# Tuning a minibinder against a Cyanobium VapC toxin

The target is a type II toxin-antitoxin system VapC family toxin from an unclassified Cyanobium.

Target sequence: MALAYIDSCVVIYALEDDPRFGKAARAALAELRQQGLQPVISALVRLECLVQPLALGHSERLHRYHGFLQLFESVRIQDSTFELATELRAQHRLRTPDALHLATALGHNCQALVTNDGRLKKASGSLEIRALAPSD

Starting binder: MAEEILEFLARKLPGYKFYFKELEKEGYEFTIFYGVSEEKDYPLYLFQVGDILLYFGAVKKAPKEEVEKMVEKEFEKKAKKIIEELE

A model of the two together, with the target as the first chain:
């Protein structure tokens, strides 16, 4: 099945019901289901989602994130992912987490990457960047 | 269907037993899902309207019947906003 990589910000916006992007994040996830695309995450997504609830000692919130993240299939980050991320970062001036998300999606031949950051389009090659649109 | 989502939740969240309840509000049909566990500290819940799954959340540990009531209360708090977003 075709894969769609989900950026950490999309998970956070959907789960926290962000006033600007929460609706768009939920709609993007529903659209993947309608299109038969399998949503995938990585260990980096889990790291970025879990750090704050863990650091703040928010037990209920931490449990909620763990549960939600378990609903997604995971894809691996490998040494070759870092090598590709290095090239992407050098060529496009991406921050390291953005380069790793993009390299992970590319390395697993994902059809799409769902994110809040449309600037990734310059580095995406044939990967479709589905950028969230804010609420009115 | 609700049964497919129950099976999915049970597979992905071992240790929980999930239930659902169908509700109607302002002409929209909703389903609430909630899961209880003897081992985990927090029951979990999720709402469905059409193809959209939303508001994955947690409530405090309690017997099943109390968990259902708490999740319905969470649903009532969010229902107006959900309906406005559907329109």
């Amino acid at each position: 099945m075709a894969l769609a990589y989900i950026d950490s910000c999309v998970v956070i916006y959907a789960l926290e019901d962000d006033p600007r992007f929460g609706k768009a994040a939920r709609a993007a996830l529903a659209e993947l289901r309608q299109q038969g695309l399998q949503p995938v995450i990585s260990a980096l997504v889990r790291l970025e989602c879990l750090v704050q609830p863990l650091a703040l000692g928010h037990s209920e919130r931490l449990h909620r994130y763990h549960g939600f993240l378990q609903l997604f299939e995971s894809v691996r980050i490998q040494d070759s992912t870092f090598e590709l991320a290095t090239e992407l970062r050098a060529q496009h001036r991406l921050r390291t987490p953005d380069a790793l998300h993009l390299a992970t999606a590319l390395g697993h031949n994902c059809q799409a990457l769902v994110t809040n950051d449309g600037r990734l389009k310059k580095a995406s090659g044939s990967l479709e960047i589905r950028a969230l649109a804010p609420s009115d | 269907m609700a049964e497919e989502i129950l099976e999915f939740l049970a597979r992905k969240l071992p240790g929980y037993k999930f239930y659902f309840k169908e509700l109607e509000k302002e002409g929209y049909e909703f389903t609430i899902f909630y899961g209880v566990s003897e081992e985990k500290d927090y029951p979990l819940y999720l709402f469905q309207v059409g193809d959209i799954l939303l508001y994955f959340g947690a409530v405090k540990k309690a017997p099943k019947e109390e968990v259902e009531k708490m999740v319905e209360k969470e649903f009532e708090k969010k229902a107006k906003k959900i309906i406005e977003e559907l329109e």

All structures and binding effects here come from computation, not from measurement.

## Strand 4 and its surroundings

For p.Leu53Ile with p.Tyr55Met, predicted binding is lower than for the starting design, our baseline. Both sit on the binder's strand 4, where Leu53 rests against the target's Arg33 and Tyr55 against its Asp17 and Arg26. Ile53 only grazes Arg26, Met55 finds no lasting partner, and the binder's Asp51 loses a backbone hydrogen bond to Arg33. Flexible methionine may be a poor substitute for a broad ring here.

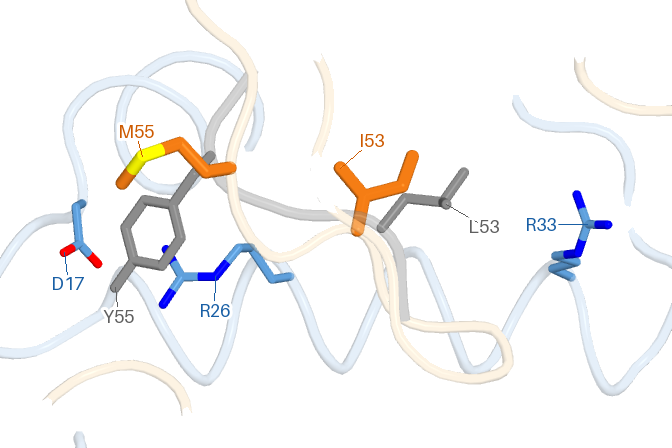
Mutations p.Tyr55Met and p.Leu53Ile near the target's Asp17, Arg26 and Arg33, with old side chains gray, new ones orange and target residues blue. Only one of the repeated predictions is pictured each time, with dashes for its possible hydrogen bonds; the discussion ignores those that don't recur across predictions.

The binder with p.Leu53Ala and p.Val59Arg is predicted to be a far weaker hit than the baseline. It cannot be placed reliably on the target. Alanine likely falls short of the target's Arg33, while arginine adds bulk and charge to a loop that only brushed the target's Glu60.

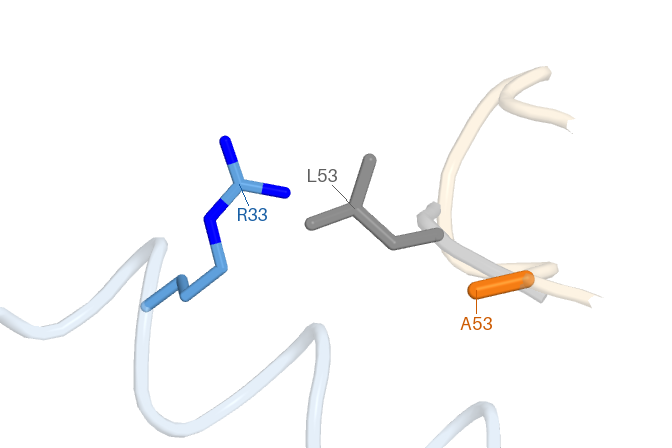
Mutation p.Leu53Ala by the target's Arg33, with the variant overlaid on the earlier pose.

As a result of p.Phe8Leu, p.Asp51Glu and p.Tyr55Met, predicted affinity drops sharply. The longer Glu51 gains a salt bridge to the target's Arg33, though it leaves Gln34. Meanwhile Leu8, on helix 1, loses the contact Phe8 made with the target's Leu71, and Met55 again sits idle. The new charge pair apparently cannot make up for two missing rings.

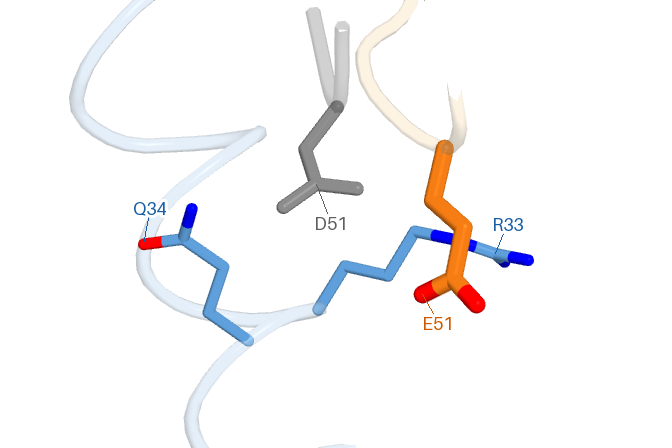
Mutation p.Asp51Glu with the target's Arg33 and Gln34.

The predicted verdict on p.Phe18Trp with p.Gln48Met is improved binding, and both carry forward into a new baseline. These positions, on strands 1 and 3, have no steady hold on the target before or after. Yet the binder's Leu53 now meets the target's Phe68, and its Tyr55 gives up Asp17 and hydrogen-bonds to Arg64. Larger or more hydrophobic side chains may reseat the sheet indirectly, though neither mutation can be credited alone.

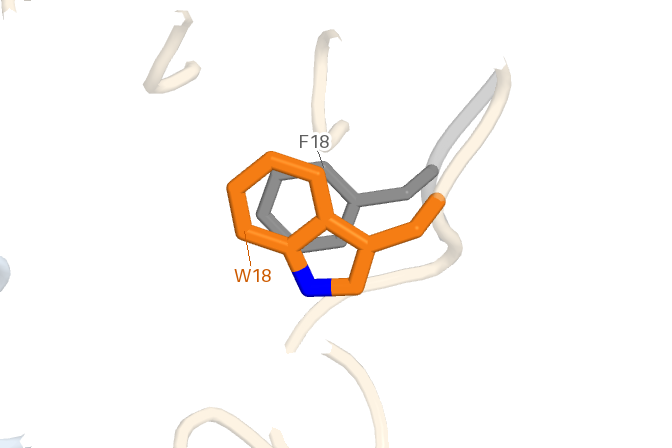
Mutation p.Phe18Trp, with no target residue near enough to draw.

## Charged residues on the helices

For p.Glu4Ile with p.Lys12Glu, predicted binding is much lower, and no dependable complex emerges. On helix 1, Glu4 has no regular partner, but Lys12 lies along the target's Gln70 and Leu71 and forms a salt bridge with Glu73. Reversing that charge would set two acids side by side, a plausible cause.

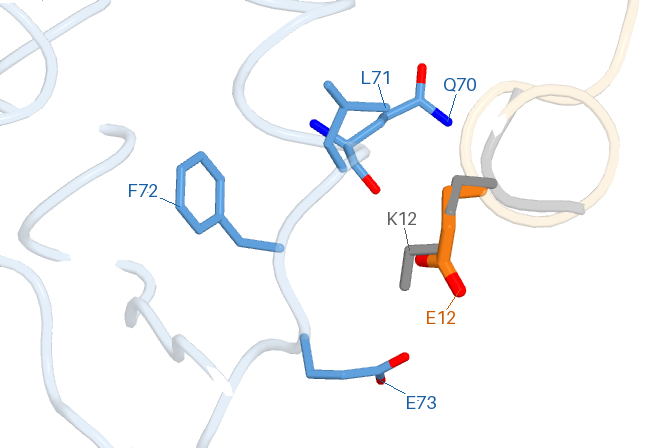
Mutation p.Lys12Glu, overlaid on the earlier pose, by the target's Gln70, Leu71, Phe72 and Glu73.

The binder with p.Leu53Ile and p.Glu85Met is a weaker predicted hit than the baseline. On helix 2, Met85 keeps a backbone hydrogen bond to the target's Lys23 and removes a like-charge pairing with Asp17, but trades the Arg26 salt bridge for simple contact. Ile53 leaves the target's Phe68, and the binder's Tyr55 loses its bond to Arg64. The binder's Ile52 newly touches the target's Ala30, seemingly too little compensation.

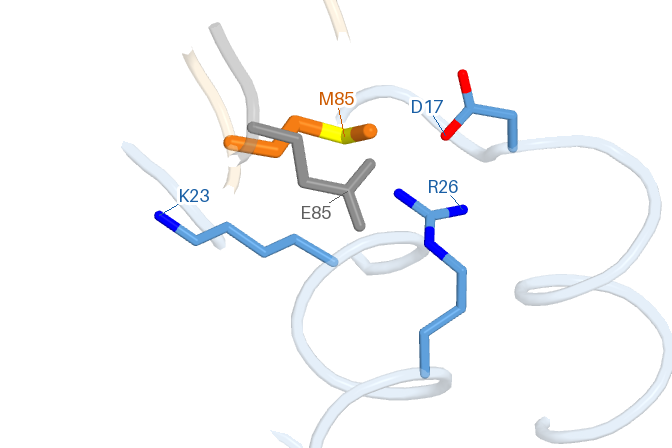
Mutation p.Glu85Met with the target's Asp17, Lys23 and Arg26.

## The loops and sheet along the target's His63 helix

As a result of p.Leu9His and p.Tyr42Phe, modelled affinity falls steeply. The binder's loop residue Tyr42 covers the target's Ser59, Glu60 and His63. Phenylalanine keeps that footprint but loses the hydrogen bonds to Ser59 and, through the backbone, His63. On helix 1, His9 presses against the target's Leu71, while the binder's Phe56 loses touch with it. A polar ring intruding on this hydrophobic patch could matter as much as the missing hydroxyl.

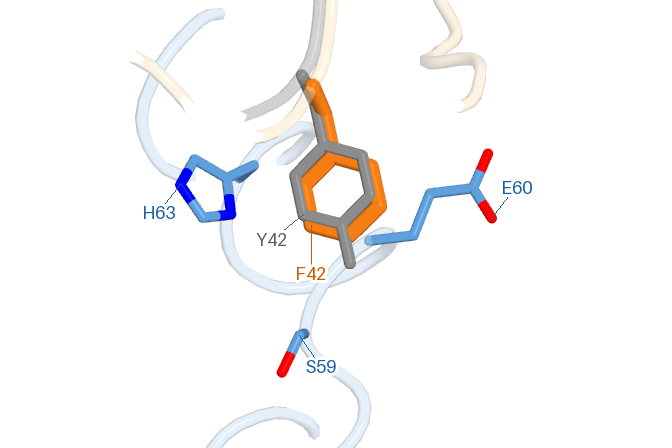
Mutation p.Tyr42Phe with the target's Ser59, Glu60 and His63.

The predicted verdict on p.Leu13Ser, p.Tyr42His and p.Lys81Thr is greatly reduced binding. His42 preserves both hydrogen bonds, so the cause may lie elsewhere. The loop residue Leu13 spans the target's Gly67, Gln70 and Leu71, whereas small, polar serine scarcely reaches Leu71. On helix 2, Thr81 also forfeits the salt bridge to the target's Asp17.

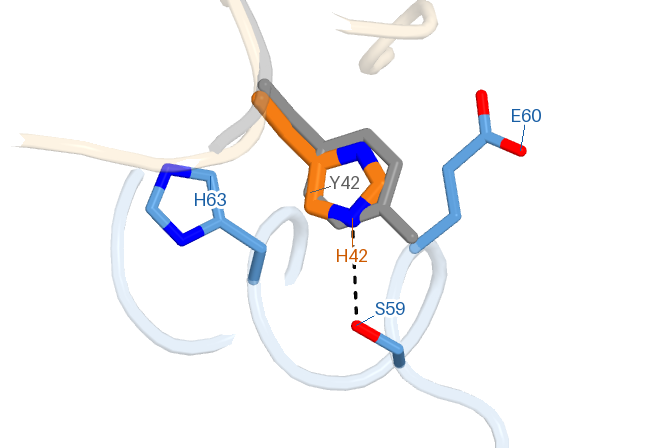
Mutation p.Tyr42His with the target's Ser59, Glu60 and His63.

For p.Tyr16Phe, p.Gly57His and p.Ala58Asn, computed binding is far lower, with no trustworthy placement. Phe16 lacks the hydroxyl that lets this loop hydrogen-bond to the target's His63. On strand 4, Gly57 and Ala58 lie by the target's Arg64 and Glu60, where bigger side chains may hold the sheet away.

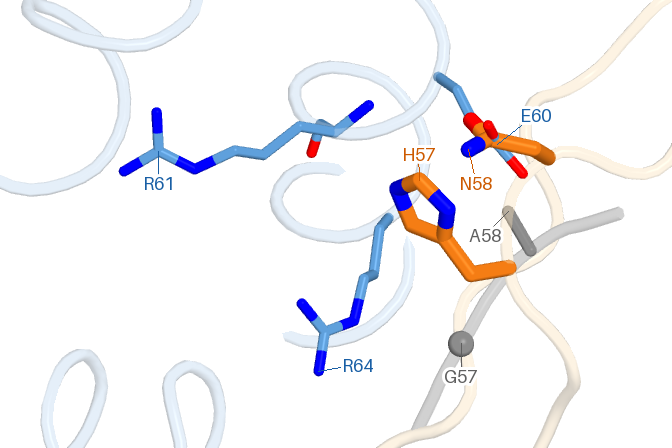
Mutations p.Gly57His and p.Ala58Asn, overlaid on the earlier pose, near the target's Glu60, Arg61 and Arg64.

The binder with p.Asp51Val, p.Leu53Glu and p.Gly57Tyr is predicted to be a much weaker hit. Its position is uncertain, so only the old contacts offer clues. Valine removes an acid beside the target's Arg33, glutamate brings charge to the target's hydrophobic Phe68, and tyrosine again enlarges position 57.

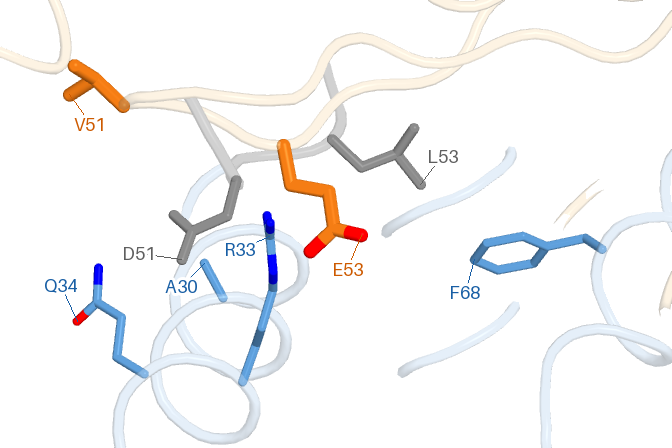
Mutations p.Leu53Glu and p.Asp51Val with the target's Ala30, Arg33, Gln34 and Phe68.

As a result of p.Tyr42Glu, p.Leu44Arg and p.Ala58Arg, expected affinity plunges and the binder finds no convincing fit. All three bring charge to the face that meets the target's Glu60 and His63. Glu42 could repel Glu60, while arginines replacing strand 3's Leu44 and the compact Ala58 may crowd the helix.

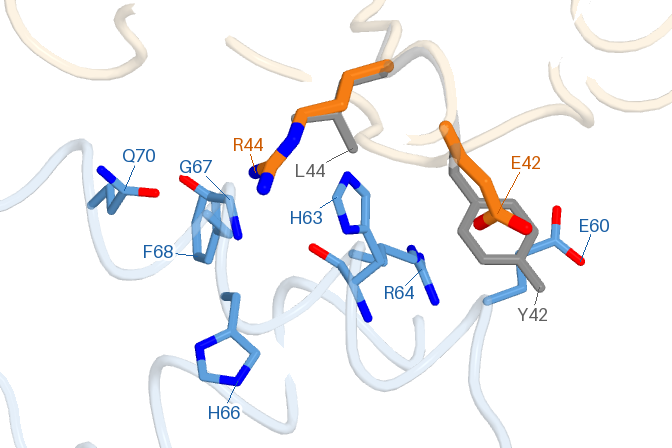
Mutations p.Tyr42Glu and p.Leu44Arg, overlaid on the earlier pose, near the target's Glu60, His63, Arg64 and Gly67.

The predicted verdict on p.Lys12Met, p.Tyr16Phe and p.Leu44Val is reduced binding. The binder adopts a different pose: Met12 moves to the target's Arg33, while Phe16 and Val44 leave the target's His63 for Leu71 and Gly67, respectively. Losing the salt bridge to the target's Glu73 may help explain the shift.

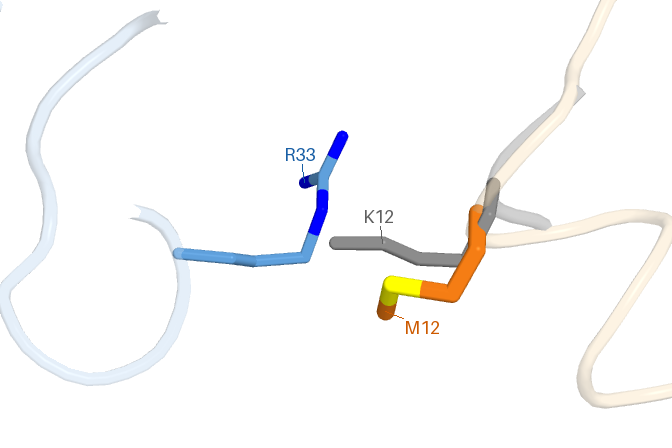
Mutation p.Lys12Met by the target's Arg33, with the old binder overlaid on the new pose.

## The hydrophobic patch and the scaffold behind it

For p.Glu4Phe with p.Phe56Arg, predicted binding is drastically lower, and the complex is poorly defined. Position 4 has no steady target contact to lose, but strand 4's Phe56 nestles among the target's Leu15, Arg64, Gly67, Phe68 and Leu71. Arginine would bury a charge in this mostly hydrophobic site, right beside another arginine.

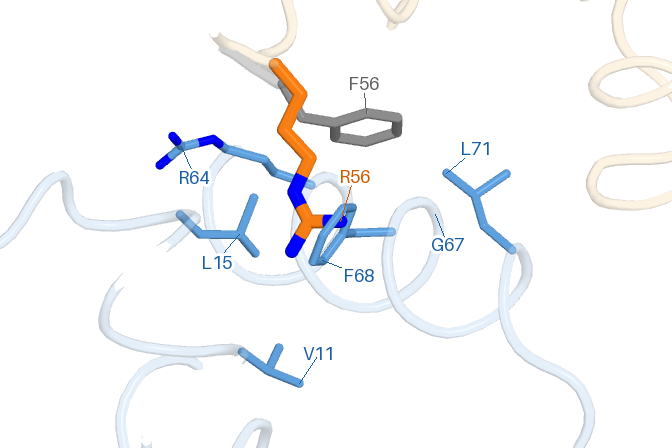
Mutation p.Phe56Arg, overlaid on the earlier pose, among the target's Val11, Leu15, Arg64, Gly67, Phe68 and Leu71.

The binder with p.Tyr34Phe, p.Met70Ile and p.Ile82Met is a stronger predicted hit and becomes the baseline, keeping all three. None of these positions, on strand 2 and helix 2, steadily touches the target, so altered internal packing may be responsible. The binder's Tyr55 now leans on the target's Arg64, and its Ala58 on His63 and Arg64. The gain comes even though the binder's Tyr16 and Lys40 let go of His63 and its Tyr42 stops hydrogen-bonding to Ser59, suggesting those links are dispensable.

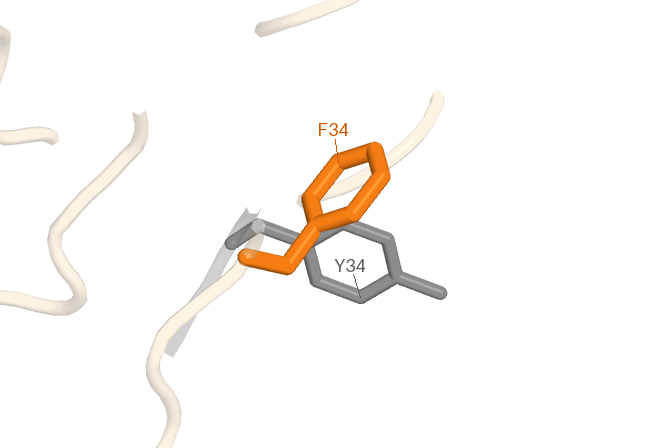
Mutation p.Tyr34Phe, with no target residue within drawing range.

As a result of p.Glu4Asp, p.Ile5Leu and p.Phe56Val, predicted affinity decreases greatly. The helix 1 mutations change little: position 4 stays clear and position 5 still skims the target's Arg33. Val56 keeps the target's Leu15, Phe68 and a backbone hydrogen bond to Arg64, but no longer reaches Gly67 or Leu71. The binder's Leu13 and Ala58 also slip from Gly67 and Arg64, respectively, while its Asp51 picks up Arg33. Valine seems too small to fill the site.

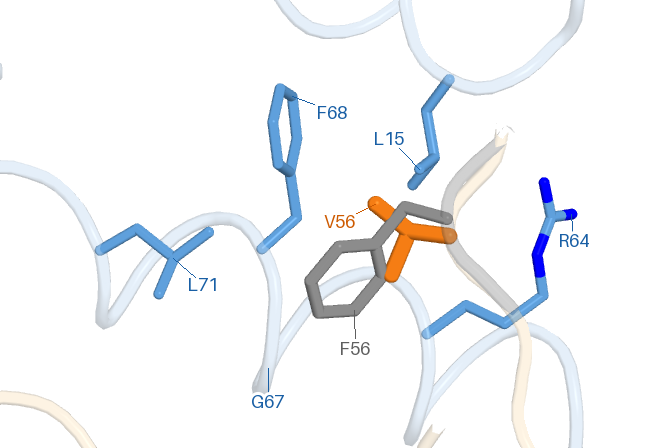
Mutation p.Phe56Val with the target's Leu15, Arg64, Gly67, Phe68 and Leu71.

The predicted verdict on p.Leu13Asn, p.Leu44Met and p.Ala58Lys is much poorer binding, without a credible pose. Leu44 only brushes the target's His63 and Gly67, so the other two mutations are likelier causes. Asparagine puts a polar group against the target's Leu71, and lysine brings length and positive charge up to its Arg64.

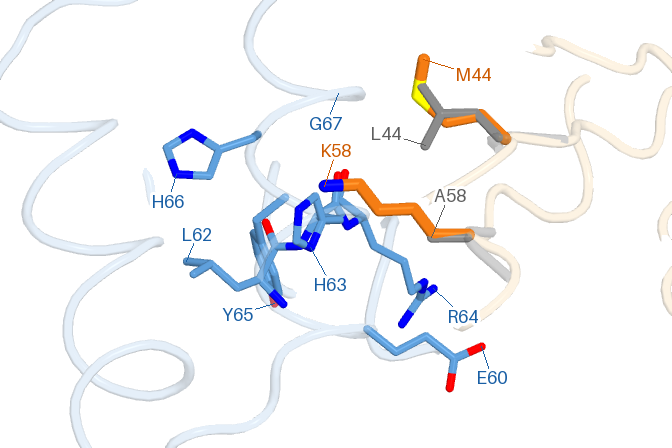
Mutations p.Ala58Lys and p.Leu44Met, overlaid on the earlier pose, near the target's Glu60, His63, Arg64 and Gly67.

## What this target asks of a binder

The best design combines p.Phe18Trp, p.Tyr34Phe, p.Gln48Met, p.Met70Ile and p.Ile82Met. It is predicted to bind far better than the start, with a confidently modelled interface.

Final binder: MAEEILEFLARKLPGYKWYFKELEKEGYEFTIFFGVSEEKDYPLYLFMVGDILLYFGAVKKAPKEEVEKIVEKEFEKKAKKMIEELE

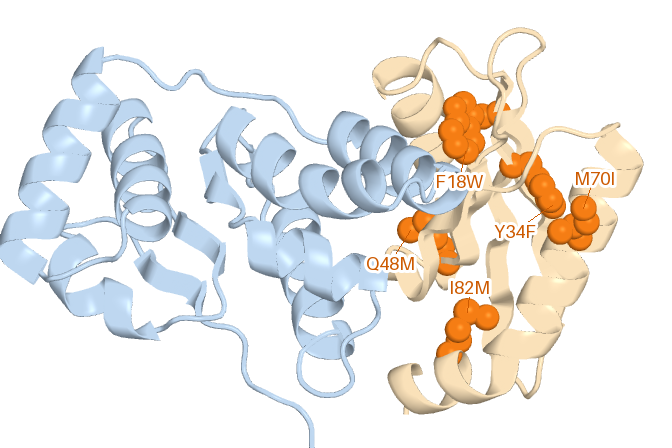
The final complex, with the target pale blue, the binder pale orange and side chains that differ from the start as orange spheres.

Every step changes several residues, so preferences at single positions are inferences. The predictions favor a large aromatic at binder position 56, filling the site lined by the target's Leu15, Phe68 and Leu71. The binder's Phe8, Leu13 and Leu53 extend that hydrophobic cover. Along the same target helix, they favor the binder's Tyr42 over Ser59, Glu60 and His63, its Tyr55 against Arg64, and small residues at 57 and 58.

Around the rim, they favor complementary charges: the binder's Lys12 with the target's Glu73, Lys81 with Asp17, and Glu85 with Arg26.

They argue against shrinking the hydrophobic anchors or making them polar, removing those salt bridges, and crowding the end of strand 4. Both predicted gains come from hydrophobic substitutions away from the interface, so the favored approach is to keep the contact residues and refine the scaffold that presents them.